Biochemist: The surface this antibody Fv covers is a hydrophobic patch bordered by charged and polar residues, on a bacterial CENP-V/GFA domain-containing protein.

The target sequence is: MTLKTHSGSCHCGAVRFTADVDIAEGTIKCNCSSCTKARSWLLFVPADRFHLVTDSASQATYQWTPPGRIEPTIQFHFCKICGIRTPGRGELQAMGGAFYAVQVPLLDDIDPEELAAAPTQYVDGRHDRFDQQPSDIRFL

The starting Fv is: VH: QVQLKQSGPGLVQPSQSLSITCTVSGFLLSIYSVHWVRQSPGKGLEWLGVIYRFGRTSYNTPFTSRLSINKDNSKSQVFFKMNSLQSNDTAIYYCARGHTFLNVVNGYWGQGTLVTVSA VL: DILLTQSPVILSVSPGERVSFSCRASQSVGDDLHWYQQRTNGSPRLLIKYADDLEDGIPSRFSGSGSGTDFTLSINSVESEDIADYYCQQTRSTPLTFGAGTKLELK

The predicted pose of the binder on its target:
């Protein structure tokens, strides 16, 4: 219901961050090929509400150009030590500028009751249609 | 089911302000943007602006000085306010759902609010 | 601003005929071009998204084609319920812009 500052980390602790989030506003699951392999459960925050606490050198970056695009859409990050996917960064007009995609499980201090009550939005990234739900959400 | 319901028709005196509330259901304002478009006989369909999921706005250049879009995610309401109306602002005003990520399309529209600016 | 020019202004046809609507952009919009139907007293209704992707619930007689600057909406067999105004819209860049429309009427 209100914006709260949350702390997040990878498994080994080498990557740590804070994000100002209202988890009750909802989370996202996507069926694109990258999200399927990463088992993504995301929330998005504007870049001015995200702060990396640790050195960015603790992260590696992955980018790829989805079919039908001429450039990557998100810089995906992961911890160099434990391999955990850490918050990715994008900058898109449709999102209102720069943002981070945060894996929900990396947030260390989320109230479980608030998380359980939060709505989940399913999006069809496999077909590059983020304005509609996939026909099959059984494995997301 | 996705719905956008707008406040009713308005009669506005010249130089006064217009306020329209768009109440949404079937989707979250924390995830989807909402756009405003008006339609008039002289200028057809005209995009006015957008409020993005994070609350930032972008306005069409002619309206930047007099248009304000705000929202309340918990009430599922988007608030449109335009100041200093003139007779050429007479139009039907629509709110329309945008989207959350790469794709921008207005797939769902409100019923429209007829605004008449009289002498 | 990206200008969208629709032609013709009016299409007059008999039921069952095939019709095509043209939209030309002043610069490339990729496939970020969408088509709407508006009946008298109605709100715009999305027909085709992303140039050629038929919106769920829209009859298959509607189709779209094109990319870049030249786009076409087609109805392969016009029905009386298709009498409406048709608009194109680009969403490549703000401000979002619309064409002036093409009116479809029966002879």
């Amino acid at each position: 219901m209100t914006l709260k500052t949350h702390s997040g980390s990878c498994h080994c602790g080498a990557v740590r961050f804070t994000a100002d989030v209202d988890i009750a506003e909802g989370t996202i699951k996507c069926n694109c090929s990258s999200c399927t392999k990463a088992r993504s459960w995301l929330l998005f925050v504007p870049a001015d509400r995200f702060h990396l606490v640790t050195d960015s050198a603790s992260q590696a970056t992955y980018q790829w150009t989805p079919p039908g695009r001429i450039e990557p859409t998100i810089q995906f990050h992961f911890c160099k030590i434990c391999g955990i996917r850490t918050p990715g960064r994008g900058e898109l007009q449709a999102m209102g500028g720069a943002f981070y995609a945060v894996q929900v499980p990396l947030l260390d201090d989320i109230d479980p009751e608030e998380l359980a009550a939060a709505p989940t939005q399913y999006v069809d990234g496999r077909h590059d249609r983020f304005d509609q739900q996939p026909s099959d959400i059984r494995f997301l | 089911q996705v719905q956008l319901k707008q406040s009713g028709p308005g009669l506005v005196q010249p130089s006064q302000s217009l306020s329209i509330t768009c109440t949404v259901s079937g989707f979250l304002l924390s995830i989807y943007s909402v756009h405003w478009v008006r339609q008039s006989p002289g200028k057809g369909l005209e995009w006015l602006g957008v409020i993005y999921r994070f609350g930032r706005t972008s306005y069409n250049t002619p309206f930047t000085s007099r248009l304000s879009i705000n929202k309340d995610n918990s009430k599922s309401q988007v608030f449109f306010k335009m100041n200093s109306l003139q007779s050429n602002d007479t139009a039907i005003y629509y709110c329309a759902r945008g989207h959350t990520f790469l794709n921008v399309v207005n797939g769902y529209w409100g019923q429209g609010t007829l605004v008449t600016v009289s002498a | 601003d990206i200008l969208l020019t629709q032609s013709p202004v009016i299409l007059s046809v008999s039921p069952g005929e095939r019709v095509s609507f043209s939209c030309r952009a002043s610069q490339s919009v990729g496939d970020d071009l969408h088509w709407y139907q508006q009946r008298t007293n109605g709100s715009p209704r999305l027909l085709i998204k992303y140039a050629d992707d038929l919106e769920d619930g829209i009859p298959s007689r509607f189709s779209g084609s094109g990319s870049g600057t030249d786009f076409t909406l087609s109805i392969n067999s016009v029905e009386s319920e298709d009498i409406a105004d048709y608009y194109c819209q680009q969403t490549r860049s703000t401000p979002l812009t619309f064409g002036a429309g093409t009116k479809l009427e029966l002879k």

Structural biologist: The structures and the effect of each replacement are inferred from computational predictions, not measured. Numbering runs sequentially along each chain, without an antibody scheme.

Biochemist: Light-chain Y50, in CDR-L2, rests against target R129. What is the verdict on Y50W: tighter, looser or the same?

Structural biologist: About the same, by prediction, so the starting design remains our baseline. The tryptophan loses that contact and only grazes target R69, while heavy-chain N73 and L102 lose some packing.

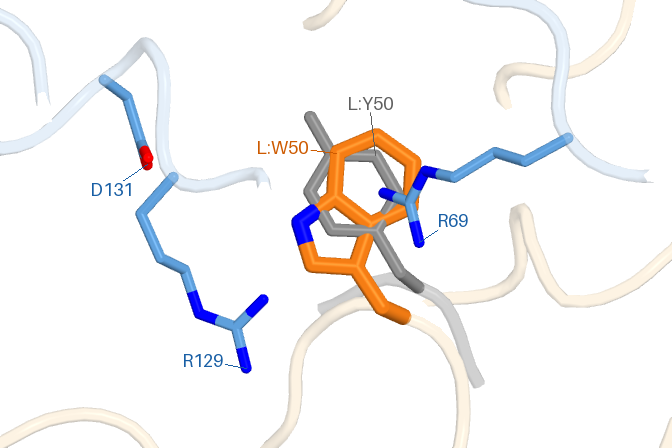
Light-chain Y50W is shown with the old side chain gray, the new one orange, and target R69, R129 and D131 blue. In every panel, a dashed line is a polar contact in that particular model; only those that persist from model to model count as bonds in the text.

Biochemist: Light-chain S93, in CDR-L3, has no consistent contact with the target. How would S93D change engagement?

Structural biologist: Predicted engagement is essentially unchanged, and serine stays. The aspartate finds no partner either, which probably explains why its charge matters little.

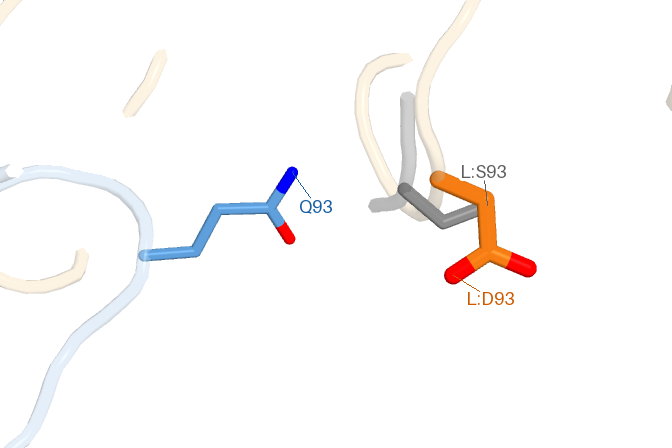
Light-chain S93D is shown with target Q93.

Biochemist: Heavy-chain I31, in CDR-H1, sits against target I28 and Q121. How does I31F affect the bound state?

Structural biologist: The modelled bound state is stabilised, and this variant becomes the baseline. Phenylalanine keeps target Q121 and trades I28 for G26 and T27. Its broad ring may cover this stretch better, outweighing some packing lost by heavy-chain Y52, F54 and N73.

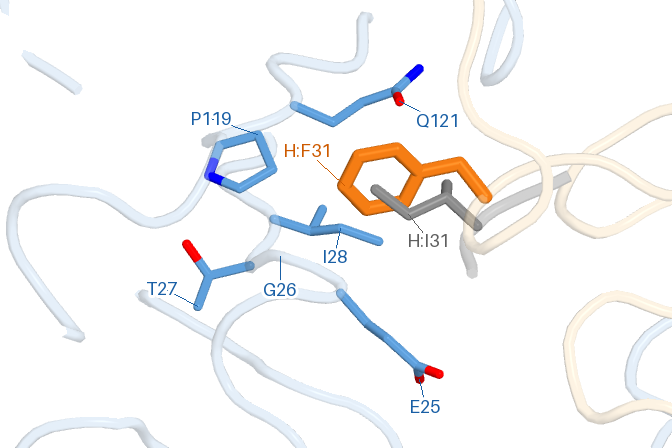
Heavy-chain I31F is shown with target G26, T27, I28 and Q121.

Biochemist: Next door, heavy-chain S30 touches target E25 and hydrogen-bonds to its backbone. Suppose S30V is introduced. What happens to binding?

Structural biologist: Little change is predicted, so the baseline holds. Valine cannot make the hydrogen bond but still touches target E25. New packing, of heavy-chain F31 against target T120 and heavy-chain F101 against target V123, may compensate.

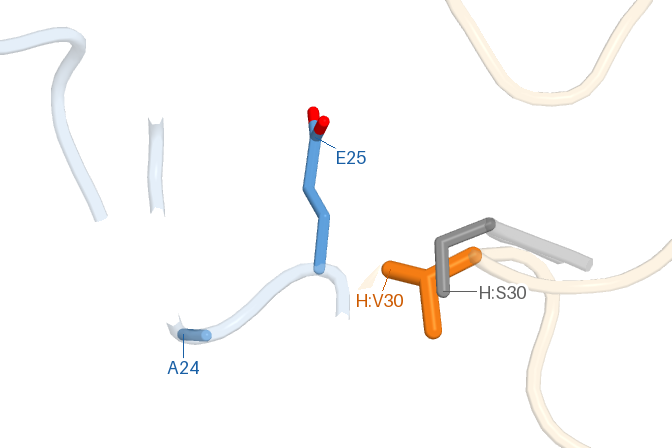
Heavy-chain S30V is shown with target A24 and E25.

Biochemist: Heavy-chain Y32, also in CDR-H1, leans on target Q121 and hydrogen-bonds to it. Would Y32F strengthen the grip?

Structural biologist: No, computed binding stays roughly where it is, and tyrosine remains. Without its hydroxyl, the ring lies against target D131 instead, suggesting that the hydrogen bond is dispensable.

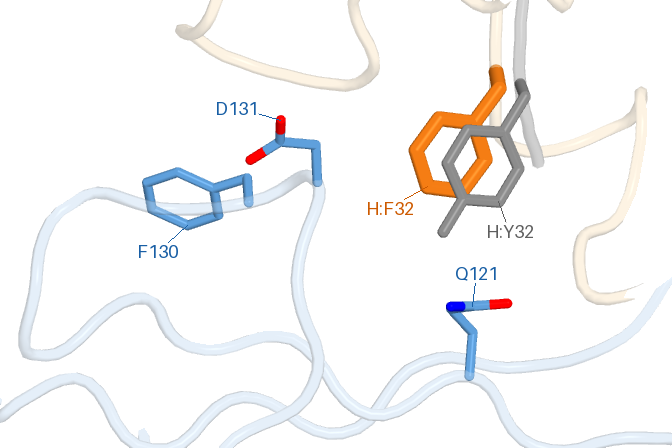
Heavy-chain Y32F is shown with target Q121, F130 and D131.

Biochemist: Heavy-chain R53, in CDR-H2, contacts target M95. What do you expect R53M to do to binding strength, if anything?

Structural biologist: Next to nothing is expected, and it is not carried forward. Methionine also meets target M95, so this contact probably depends on a long side chain more than on charge. Elsewhere, heavy-chain Y32 gains a hydrogen bond and light-chain T94 loses one.

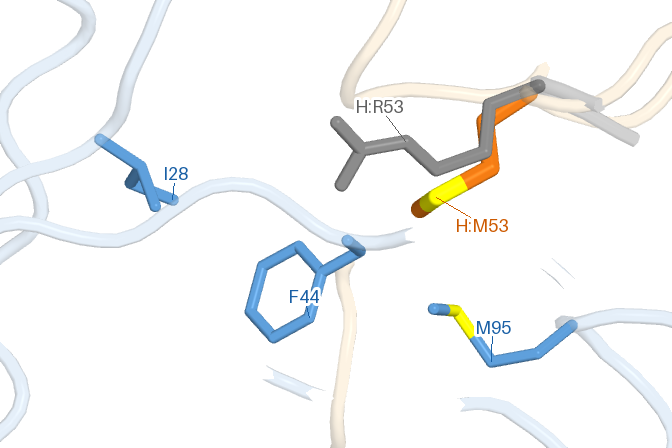
Heavy-chain R53M is shown with target I28, F44 and M95.

Biochemist: Back to heavy-chain S30, with its hydrogen bond to the backbone of target E25. Is S30I tighter, looser or the same?

Structural biologist: Far looser in the prediction, so serine stays. The Fv cannot be placed reliably, leaving no contacts to interpret. Since valine is tolerated, losing the hydrogen bond is unlikely to be the whole cause; isoleucine's extra bulk may not fit.

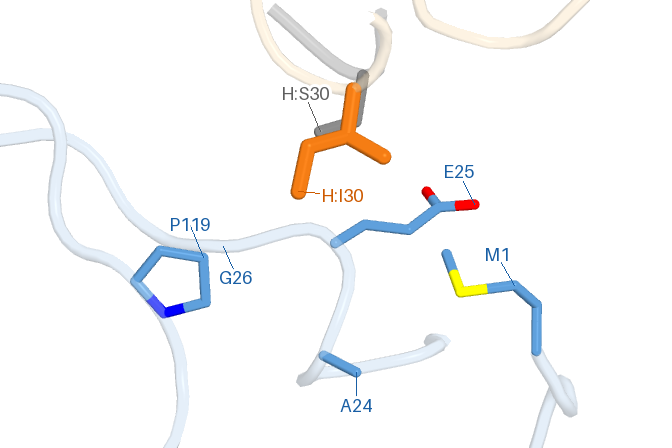
Heavy-chain S30I is shown with target A24, E25 and G26.

Biochemist: Light-chain D53, in CDR-L2, forms a salt bridge with target R129. How would D53W alter engagement?

Structural biologist: It leaves modelled engagement much the same, and the baseline stands. Tryptophan lies against target R129, while light-chain K49 gains a salt bridge to target D131. Together these may offset the lost charge pair.

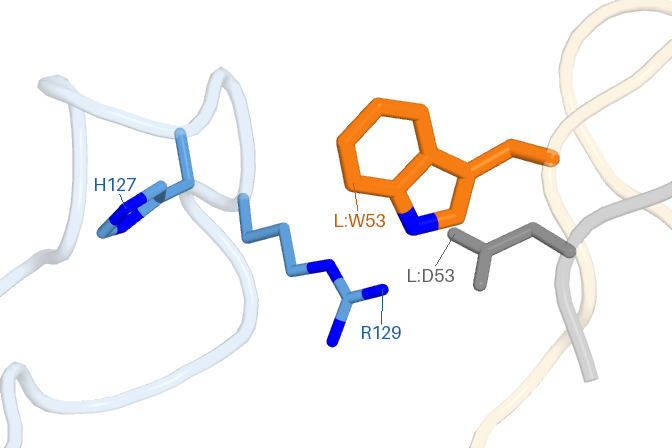
Light-chain D53W is shown with target H127 and R129.

Biochemist: In the same loop, light-chain D56 makes no lasting target contact. What is the impact of D56Q on the bound state?

Structural biologist: Its predicted stability is about the same, so aspartate stays. Glutamine merely brushes target Q132, probably too lightly to matter, although heavy-chain Y52 regains contact with target M95.

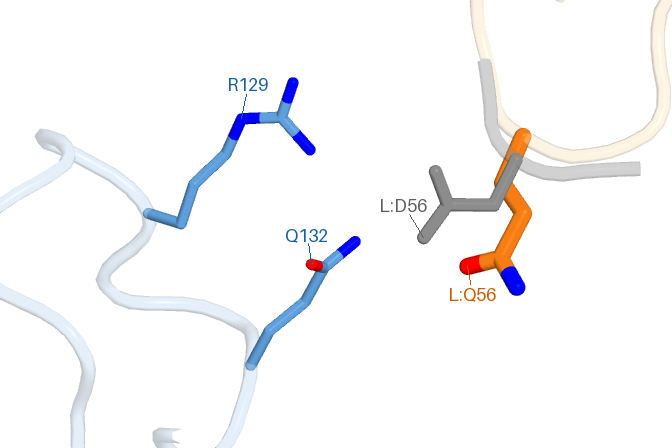
Light-chain D56Q is shown with target R129 and Q132.

Biochemist: Heavy-chain F101, in CDR-H3, nestles against target F44, M95 and F130. Suppose we introduce F101P. What becomes of binding?

Structural biologist: It is predicted to improve greatly, and F101P joins I31F in the baseline. Proline keeps only target F130, and the Fv shifts its pose. Heavy-chain L28 now reaches target Q121, heavy-chain Y52 meets target M95, and the backbone of heavy-chain F54 hydrogen-bonds to target R49, while heavy-chain H99 loses its packing. Proline may restrain the loop, or removing the bulky ring may let neighbouring loops settle better.

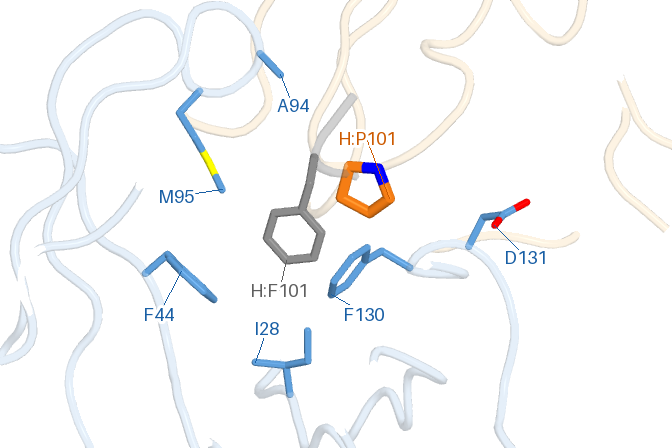
Heavy-chain F101P is shown with target F44, M95 and F130.

Biochemist: Heavy-chain F31 now lies across target G26, I28 and Q121. Would F31L tighten the grip?

Structural biologist: No, it sharply weakens the predicted grip, and phenylalanine stays. Leucine retains only target Q121. With isoleucine also faring worse than phenylalanine, hydrophobicity alone seems insufficient; the ring's reach and flat face probably matter.

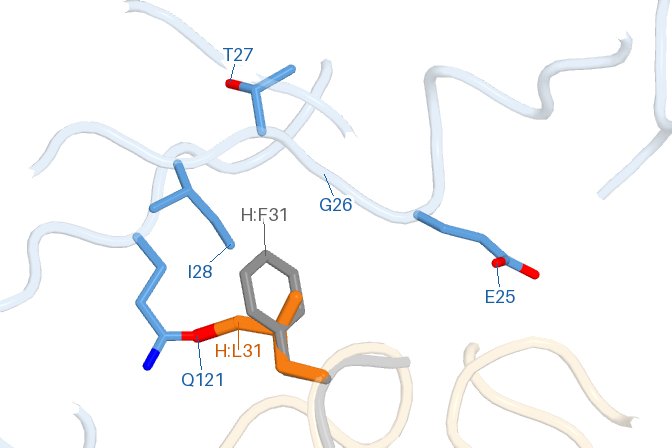
Heavy-chain F31L is shown with target G26, I28 and Q121.

Biochemist: Heavy-chain Y52, in CDR-H2, covers target A94, M95 and G96. What would you expect Y52Q to do to binding strength?

Structural biologist: Weaken it greatly, according to the prediction, so tyrosine is kept. Glutamine only skims target Q93 through G96. A flexible, polar side chain is probably a poor substitute for a ring over these largely nonpolar residues.

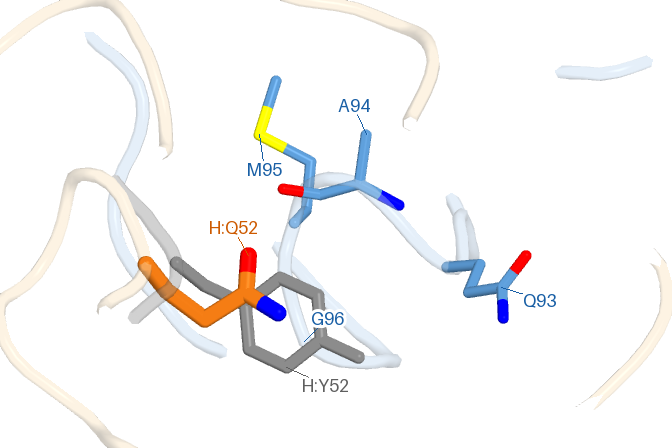
Heavy-chain Y52Q is shown with target Q93, A94, M95 and G96.

Biochemist: In this baseline, heavy-chain Y32 only grazes target F130 and D131. Your verdict on Y32N: tighter, looser or the same?

Structural biologist: Much looser, as modelled, and the baseline is unchanged. Asparagine has no stable contact, and heavy-chain L28, T100 and V104 lose their hold on target Q121, D131 and Q93, respectively. Tyrosine's own light contacts don't explain so large a drop. Given that phenylalanine is tolerated in the earlier baseline, the ring may support the surrounding loops.

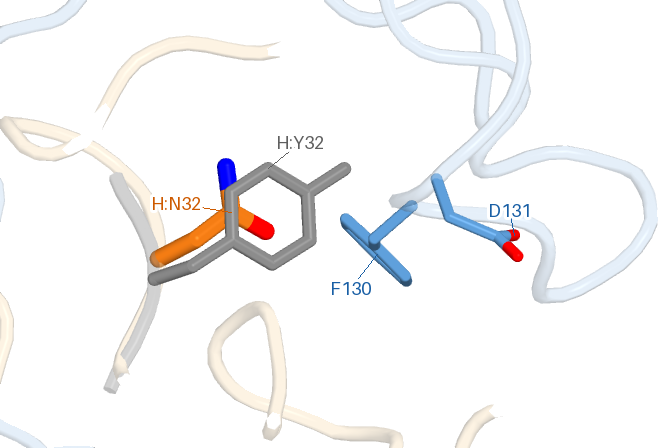
Heavy-chain Y32N is shown with target F130 and D131.

Biochemist: Heavy-chain F54, in CDR-H2, presses against target F44, V45, P46 and M95, and its backbone bonds to target R49. How would F54S change engagement?

Structural biologist: It weakens predicted engagement, so phenylalanine remains. Serine keeps the backbone hydrogen bond but packs only against target P46. The likely cost is lost coverage of the hydrophobic patch.

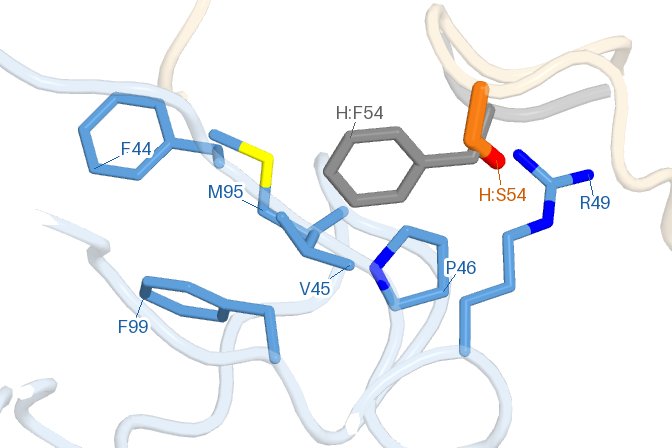
Heavy-chain F54S is shown with target F44, V45, P46, R49 and M95.

Biochemist: Which variant comes out best overall?

Structural biologist: The one carrying heavy-chain I31F and F101P. It is predicted to bind far better than the starting Fv, with a confidently modelled interface.

Its sequence is: VH: QVQLKQSGPGLVQPSQSLSITCTVSGFLLSFYSVHWVRQSPGKGLEWLGVIYRFGRTSYNTPFTSRLSINKDNSKSQVFFKMNSLQSNDTAIYYCARGHTPLNVVNGYWGQGTLVTVSA VL: DILLTQSPVILSVSPGERVSFSCRASQSVGDDLHWYQQRTNGSPRLLIKYADDLEDGIPSRFSGSGSGTDFTLSINSVESEDIADYYCQQTRSTPLTFGAGTKLELK

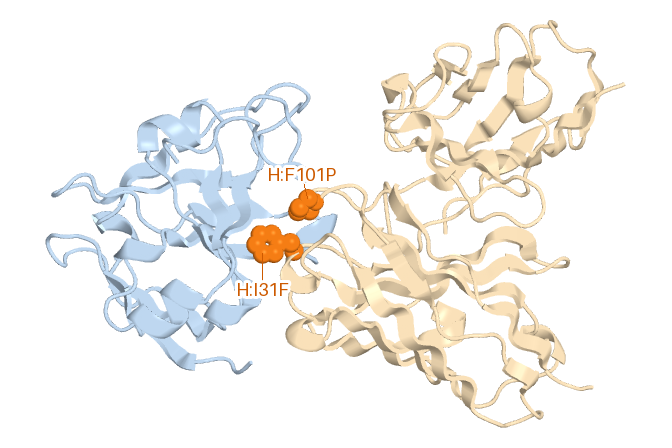
The whole final complex is shown with the target pale blue, the binder pale orange, and heavy-chain I31F and F101P as orange spheres.

Biochemist: So what does this target want from a binder?

Structural biologist: The predictions favour an interface carried by heavy-chain aromatics: F31 over target G26, I28 and Q121; Y52 over target A94 to G96; and F54 on target F44 to P46 and M95. They also favour proline over phenylalanine at heavy-chain 101, beside target F130, a ring at heavy-chain 32, and a small residue such as serine or valine at heavy-chain 30, beside target E25.

Heavy-chain 53 accepts methionine, and the light-chain replacements make little difference, though all of these precede the pose shift, after which light-chain D56 forms a salt bridge with target R129. The predictions argue against isoleucine at heavy-chain 30, and against trading the rings at heavy-chain 31, 32, 52 and 54 for smaller aliphatic or polar side chains.